The binder covers a face of the target where β-strands and their neighboring loops present a mix of hydrophobic side chains and arginines. The target is a cytotoxic translational repressor from a toxin-antitoxin stability system of Cyanophyceae.

Target sequence: MSLEVRYARSFLIDLKNLEPSAYERVYDFIFTEFTDKWQMRSLPELRRLDNDGIFHRFTLDNYLIGIEIRGEIIKFLRVIPMPDV

Starting nanobody (VHH): QVQLVETGGGLVQPGGSLRLSCTASGFTSSNTEDNWVRQAPGKGLEWLSGILVKSGSTSYADSVKGRFTISRDNAKNTLYLQMNSLQPDDTAVYFCARLPIEAFTSPGGDGLYWGQGTQVTVSS

Numbering is sequential along each chain and follows no antibody scheme. All structures and mutation effects come from computation, not from experiment. Each trial modifies the template, the best design so far, which is initially the starting nanobody.

## Trial 1

Ala103→Ile + Gly109→Pro alters CDR3, where the Ala103 backbone hydrogen-bonds to target Arg78 and Gly109 grazes the same arginine. Predicted binding is essentially unchanged, and the template stays. Ile103 keeps the bond and reaches target Ile80, Pro109 makes no lasting contact, and binder Leu99 meets target Leu64. The added packing brings no evident benefit.

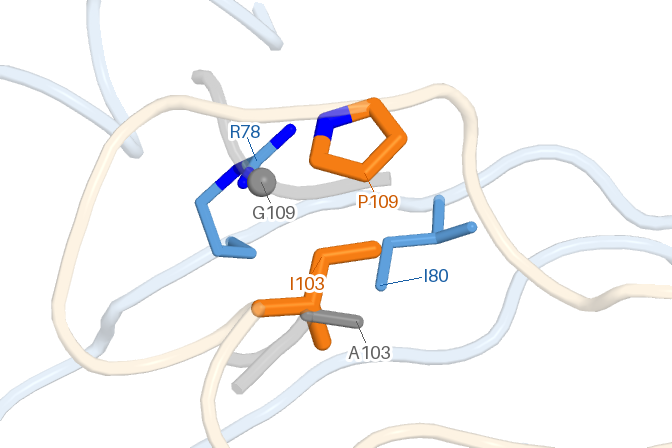
Ala103→Ile + Gly109→Pro beside target Arg78 and Ile80, with old side chains gray, new ones orange and target residues blue. The close-ups each come from a single predicted structure, whose polar contacts are dashed; a bond that most other predictions lack is treated as absent in the text.

## Trial 2

Ala103→Ile + Ser106→Arg again replaces the alanine bonded to target Arg78, along with a CDR3 serine that brushes it. The calculation has no preference, so neither mutation is kept. Ile103 again meets target Ile80, and Arg106 forms a backbone hydrogen bond to target Arg78. Losses elsewhere, including the bond from binder Ser59 to target Arg47, may offset these additions.

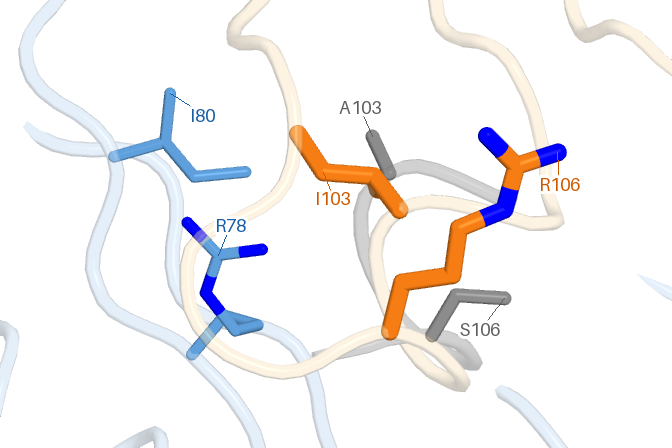
Ala103→Ile + Ser106→Arg with target Arg78 and Ile80.

## Trial 3

Leu52→Phe + Gly109→His changes a CDR2 leucine resting on target Leu49 and the glycine near target Arg78. The result is a predicted loss, and the pair is dropped. The model cannot place this binder reliably, so crowding by either new ring is only a conjecture.

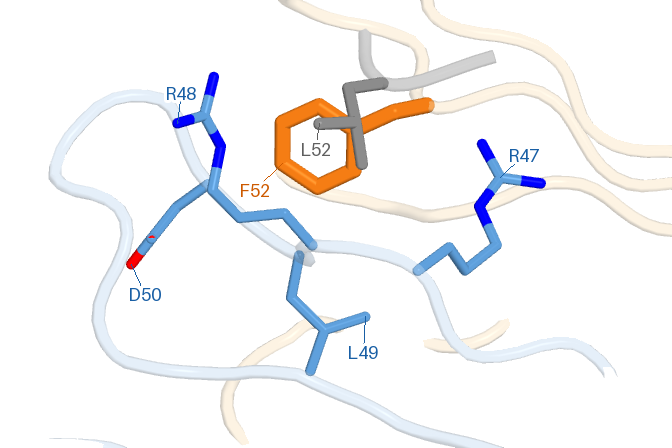
Leu52→Phe with target Arg47, Arg48, Leu49 and Asp50.

## Trial 4

In Glu33→Tyr + Gly108→Ala, the CDR1 glutamate being replaced lies against target Leu49 and forms a salt bridge with target Arg57, while the CDR3 glycine skims target Arg78. The calculation disfavors the pair. No dependable complex emerges, but tyrosine lacks the charge for that bridge, a plausible cause.

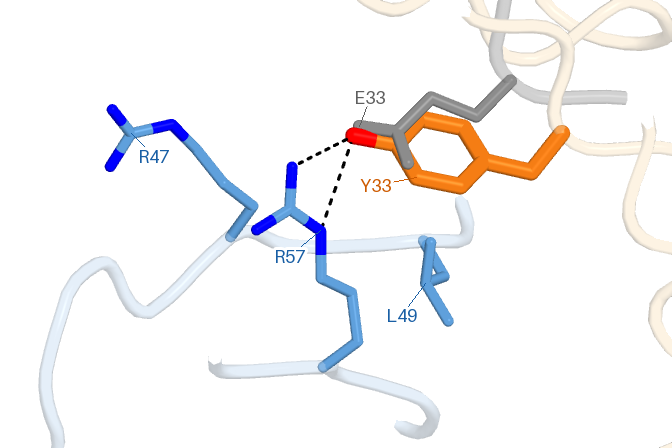
Glu33→Tyr with target Arg47, Leu49 and Arg57.

## Trial 5

Glu33→Tyr + Ala103→Glu removes the acid paired with target Arg57 and puts one at the position bonded to target Arg78. This variant is less likely to bind, by the model, and its placement is uncertain. Suspicion falls on the tyrosine shared with trial 4, although it is not tested alone.

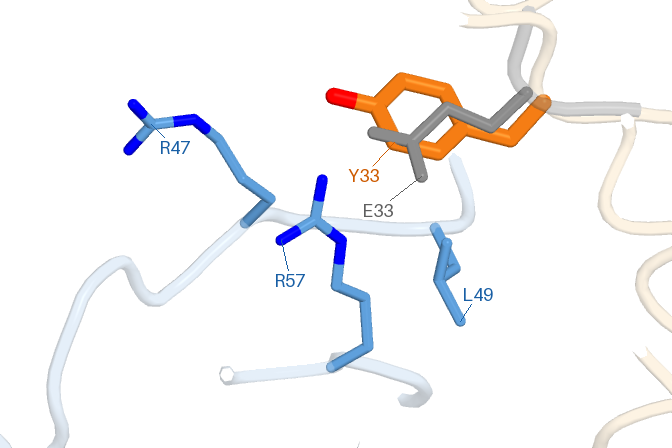
Glu33→Tyr near target Arg47, Leu49 and Arg57.

## Trial 6

Ala103→Ile + Gly108→Ser changes the alanine bonded to target Arg78 and a glycine in marginal contact with it. Expected affinity stays level, and the template is retained. Ile103 adds its contact with target Ile80, while Ser108 finds no stable partner. With three different companions, the larger side chain at 103 has offered no net advantage.

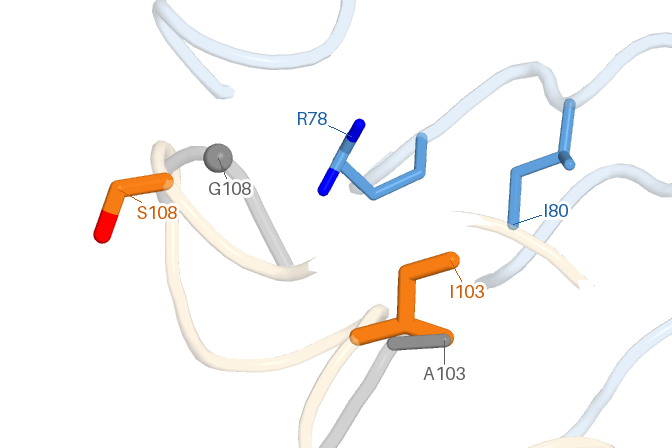
Ala103→Ile + Gly108→Ser with target Arg78 and Ile80.

## Trial 7

Ser59→Gly + Ile101→Val trims a CDR2 serine hydrogen-bonded to target Arg47 and a CDR3 isoleucine lying on target Leu49. The pair is neutral in the calculation and is not adopted. Val101 still reaches the leucine, whereas Gly59 nearly loses the arginine, suggesting that the serine's bond is dispensable.

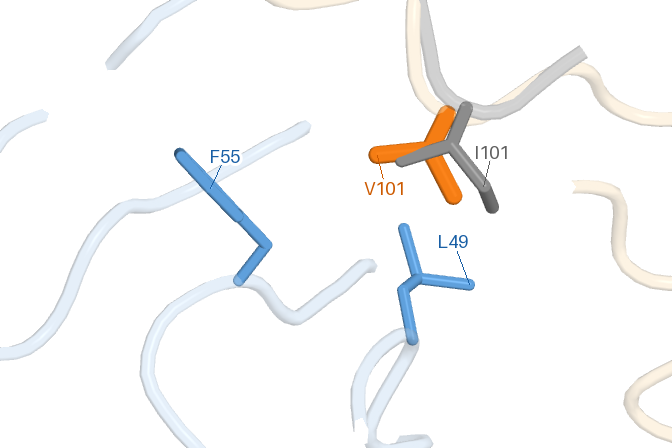
Ile101→Val with target Leu49 and Phe55.

## Trial 8

Pro100→Asn + Gly109→Asn replaces a CDR3 proline with no persistent target contact and the glycine bordering target Arg78. Neither gain nor loss is predicted, so the template stands. Asn100 stays unengaged, Asn109 makes a backbone hydrogen bond to the arginine, and binder Leu112 reaches target Ile80. These contacts do not explain the flat result.

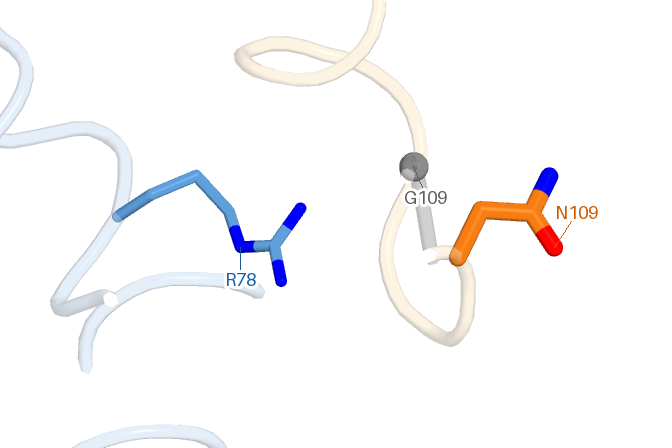
Gly109→Asn with target Arg78.

## Trial 9

Phe104→Leu + Gly109→Pro changes that same glycine and a CDR3 phenylalanine seated among target Leu49, Arg57, Gly66, Arg78 and Ile80. A large predicted gain follows, and this design becomes the template.

Leu104 trades target Arg78 for Leu64 and keeps its other neighbors, while Pro109 has no steady partner. Binder Leu99 now meets target Leu64, binder Thr105 meets target Leu77, and the Gly108 backbone bonds to target Arg78. Binder Ser59 releases target Arg47, and binder Trp114 leaves target Met82. A smaller side chain and a stiffer loop may together seat CDR3 better. Pro109 brought no gain alongside Ile103 in trial 1, which points toward Leu104 without isolating it.

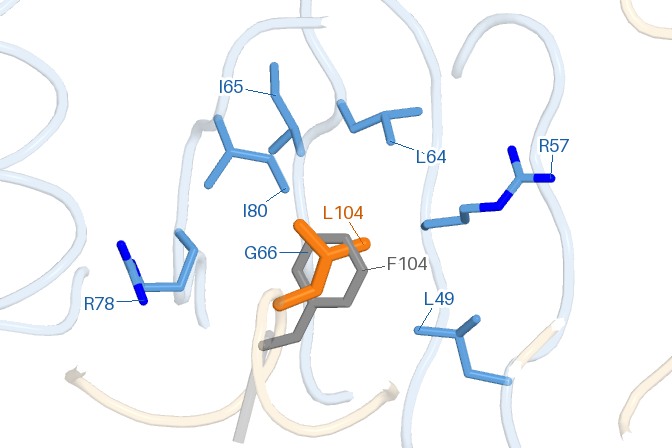
Phe104→Leu among target Leu49, Arg57, Leu64, Gly66, Arg78 and Ile80.

## Trial 10

Ser55→Asp + Gly108→Ser alters a CDR2 serine hydrogen-bonded to target Asn51 and the glycine now bonded to target Arg78. The pair is expected to enhance affinity and joins the template. Asp55 lies against the asparagine and forms a salt bridge with target Arg48, while Ser108 preserves the backbone bond. Binder Leu52 also reaches target Asp50, and framework Trp114 bonds to the backbone of target Pro83. The new charge pair is a likely contributor, though the two mutations cannot be separated.

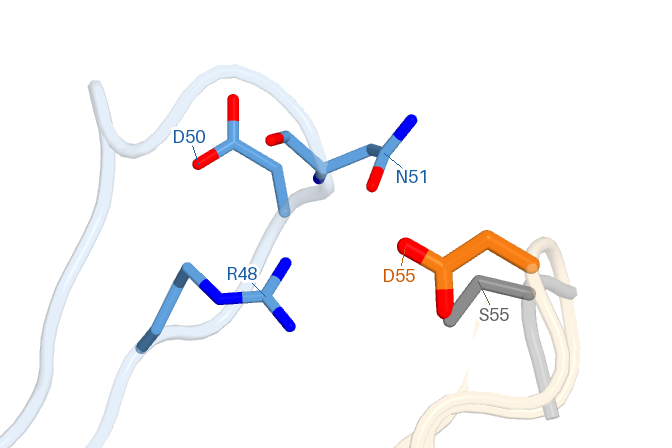
Ser55→Asp with target Arg48, Asp50 and Asn51.

## Trial 11

Asn35→Gln + Leu52→Tyr lengthens a CDR1 residue grazing target Arg57 and replaces the leucine lying along target Arg48, Leu49 and Asp50. The calculation strongly disfavors this variant and yields no reliable binding geometry. As with phenylalanine in trial 3, a ring at 52 may fit poorly against this target loop.

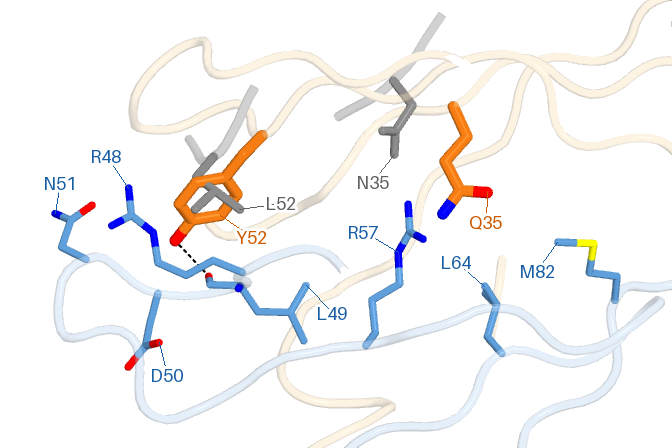
Asn35→Gln + Leu52→Tyr with target residues including Arg48, Leu49, Asp50 and Arg57.

## Trial 12

Glu33→Leu + Leu104→Phe replaces the salt-bridge partner of target Arg57 and restores phenylalanine amid target Leu49, Leu64 and Ile80. The predicted loss is large, and the template is kept. The new contacts cannot be assigned with confidence. Both the missing charge and the partial reversal of trial 9 could contribute.

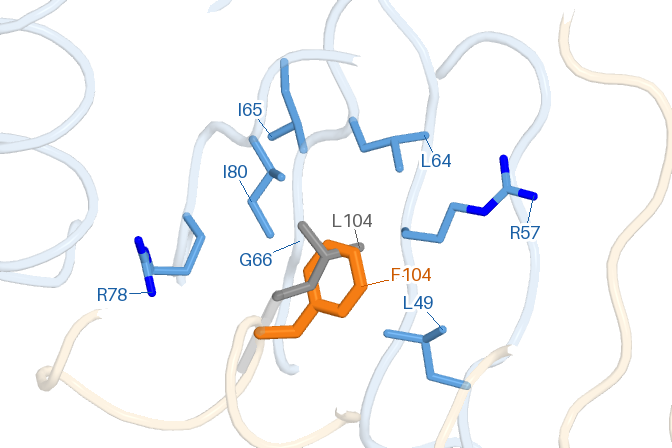
Leu104→Phe among target Leu49, Arg57, Leu64, Gly66 and Ile80.

## Trial 13

Glu33→Trp + Ser57→Tyr puts aromatics in place of the glutamate paired with target Arg57 and a CDR2 serine hydrogen-bonded to target Arg48. By the model, the variant is far less likely to bind. It has no trustworthy placement, possibly because bulky rings displace polar partners of both arginines.

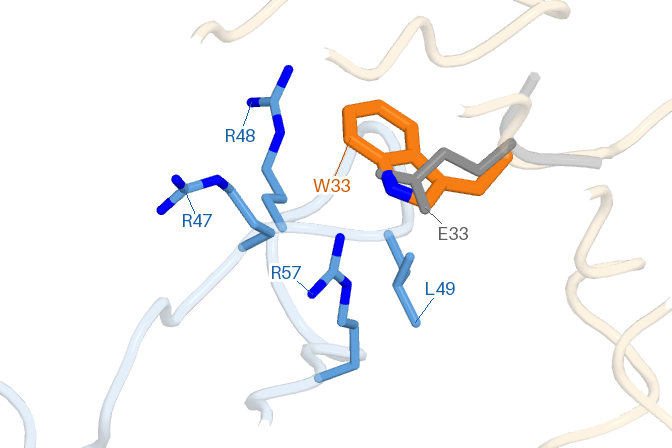
Glu33→Trp with target Arg47, Arg48, Leu49 and Arg57.

## Trial 14

Leu99→Trp + Thr105→Ile enlarges two CDR3 residues, the first touching target Leu64 and the second target Phe55 and Leu77. The pair is expected to reduce affinity and is set aside. Both positions keep their partners, but binder Leu104 loses target Arg57 and Gly66, and binder Leu52 loses target Asp50. The extra bulk may shift CDR3, outweighing additions such as a salt bridge from binder Glu33 to target Arg47.

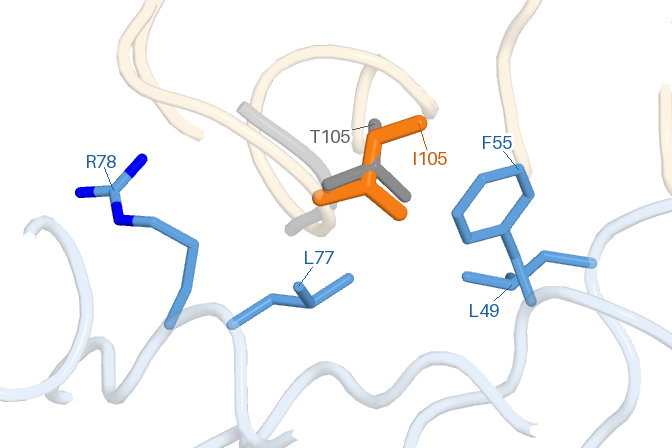
Thr105→Ile with target Leu49, Phe55, Leu77 and Arg78.

## Trial 15

Asp55→Gln + Ile101→Leu neutralizes the partner of target Arg48 and reshapes a side chain resting on target Leu49. A large loss is predicted. Gln55 still touches target Asn51 but forms no salt bridge. Leu101 keeps its contact, yet binder Leu104 loses target Leu49 and Leu64. Lost charge pairing, disturbed packing or both may be responsible.

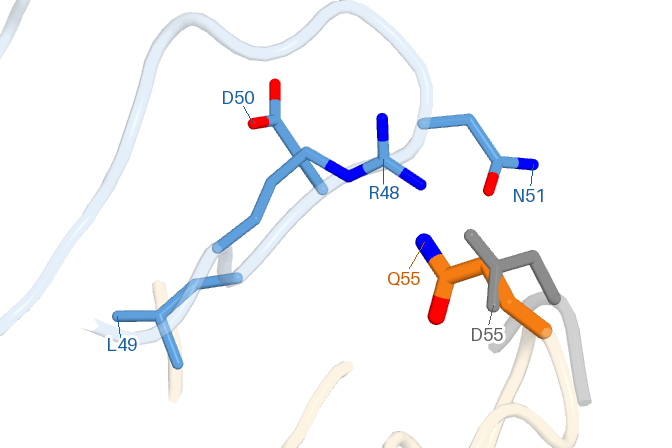
Asp55→Gln with target Arg48, Leu49, Asp50 and Asn51.

## Trial 16

Leu52→Tyr + Ser108→His replaces the leucine spanning target Arg48 to Asp50 and the serine whose backbone bonds to target Arg78. This pair is heavily disfavored by the calculation. Without a credible complex the cause stays open, although every variant with an aromatic at 52 has fared poorly.

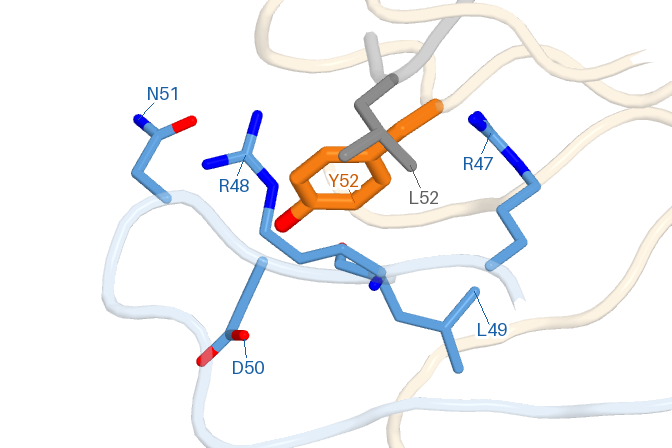
Leu52→Tyr with target Arg47, Arg48, Leu49, Asp50 and Asn51.

## The final design and the target's preferences

The best design is the template from trial 10, carrying Ser55→Asp + Phe104→Leu + Gly108→Ser + Gly109→Pro, a large predicted gain over the start.

Final sequence: QVQLVETGGGLVQPGGSLRLSCTASGFTSSNTEDNWVRQAPGKGLEWLSGILVKDGSTSYADSVKGRFTISRDNAKNTLYLQMNSLQPDDTAVYFCARLPIEALTSPSPDGLYWGQGTQVTVSS

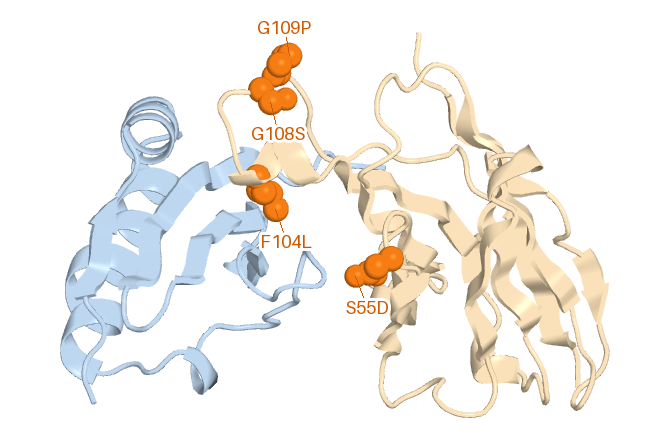
The final complex, with the target pale blue, the binder pale orange and side chains that differ from the start as orange spheres.

The predictions favor a binder with medium-sized aliphatic side chains on the target's hydrophobic patch. Binder Leu104 sits among target Leu49, Leu64, Gly66 and Ile80, supported by Leu52 and Ile101 on target Leu49 and by Leu99 and Leu112 on target Leu64. Binder Thr105 covers target Phe55 and Leu77, while framework Phe95 and Trp114 meet the target's C-terminal tail.

Around this patch, the model prefers acids at binder positions 33 and 55, opposite target Arg57 and Arg48 respectively, and a CDR3 shape that offers backbone hydrogen bonds from positions 103, 106 and 108 to target Arg78. Although the mutations all came in pairs, the predictions argue against removing those acids, placing aromatics at 52 or 104, or enlarging 99 and 105 together. Extra contacts seem to offer little unless the central packing and charge pairs are preserved, and even then they do not guarantee a predicted gain.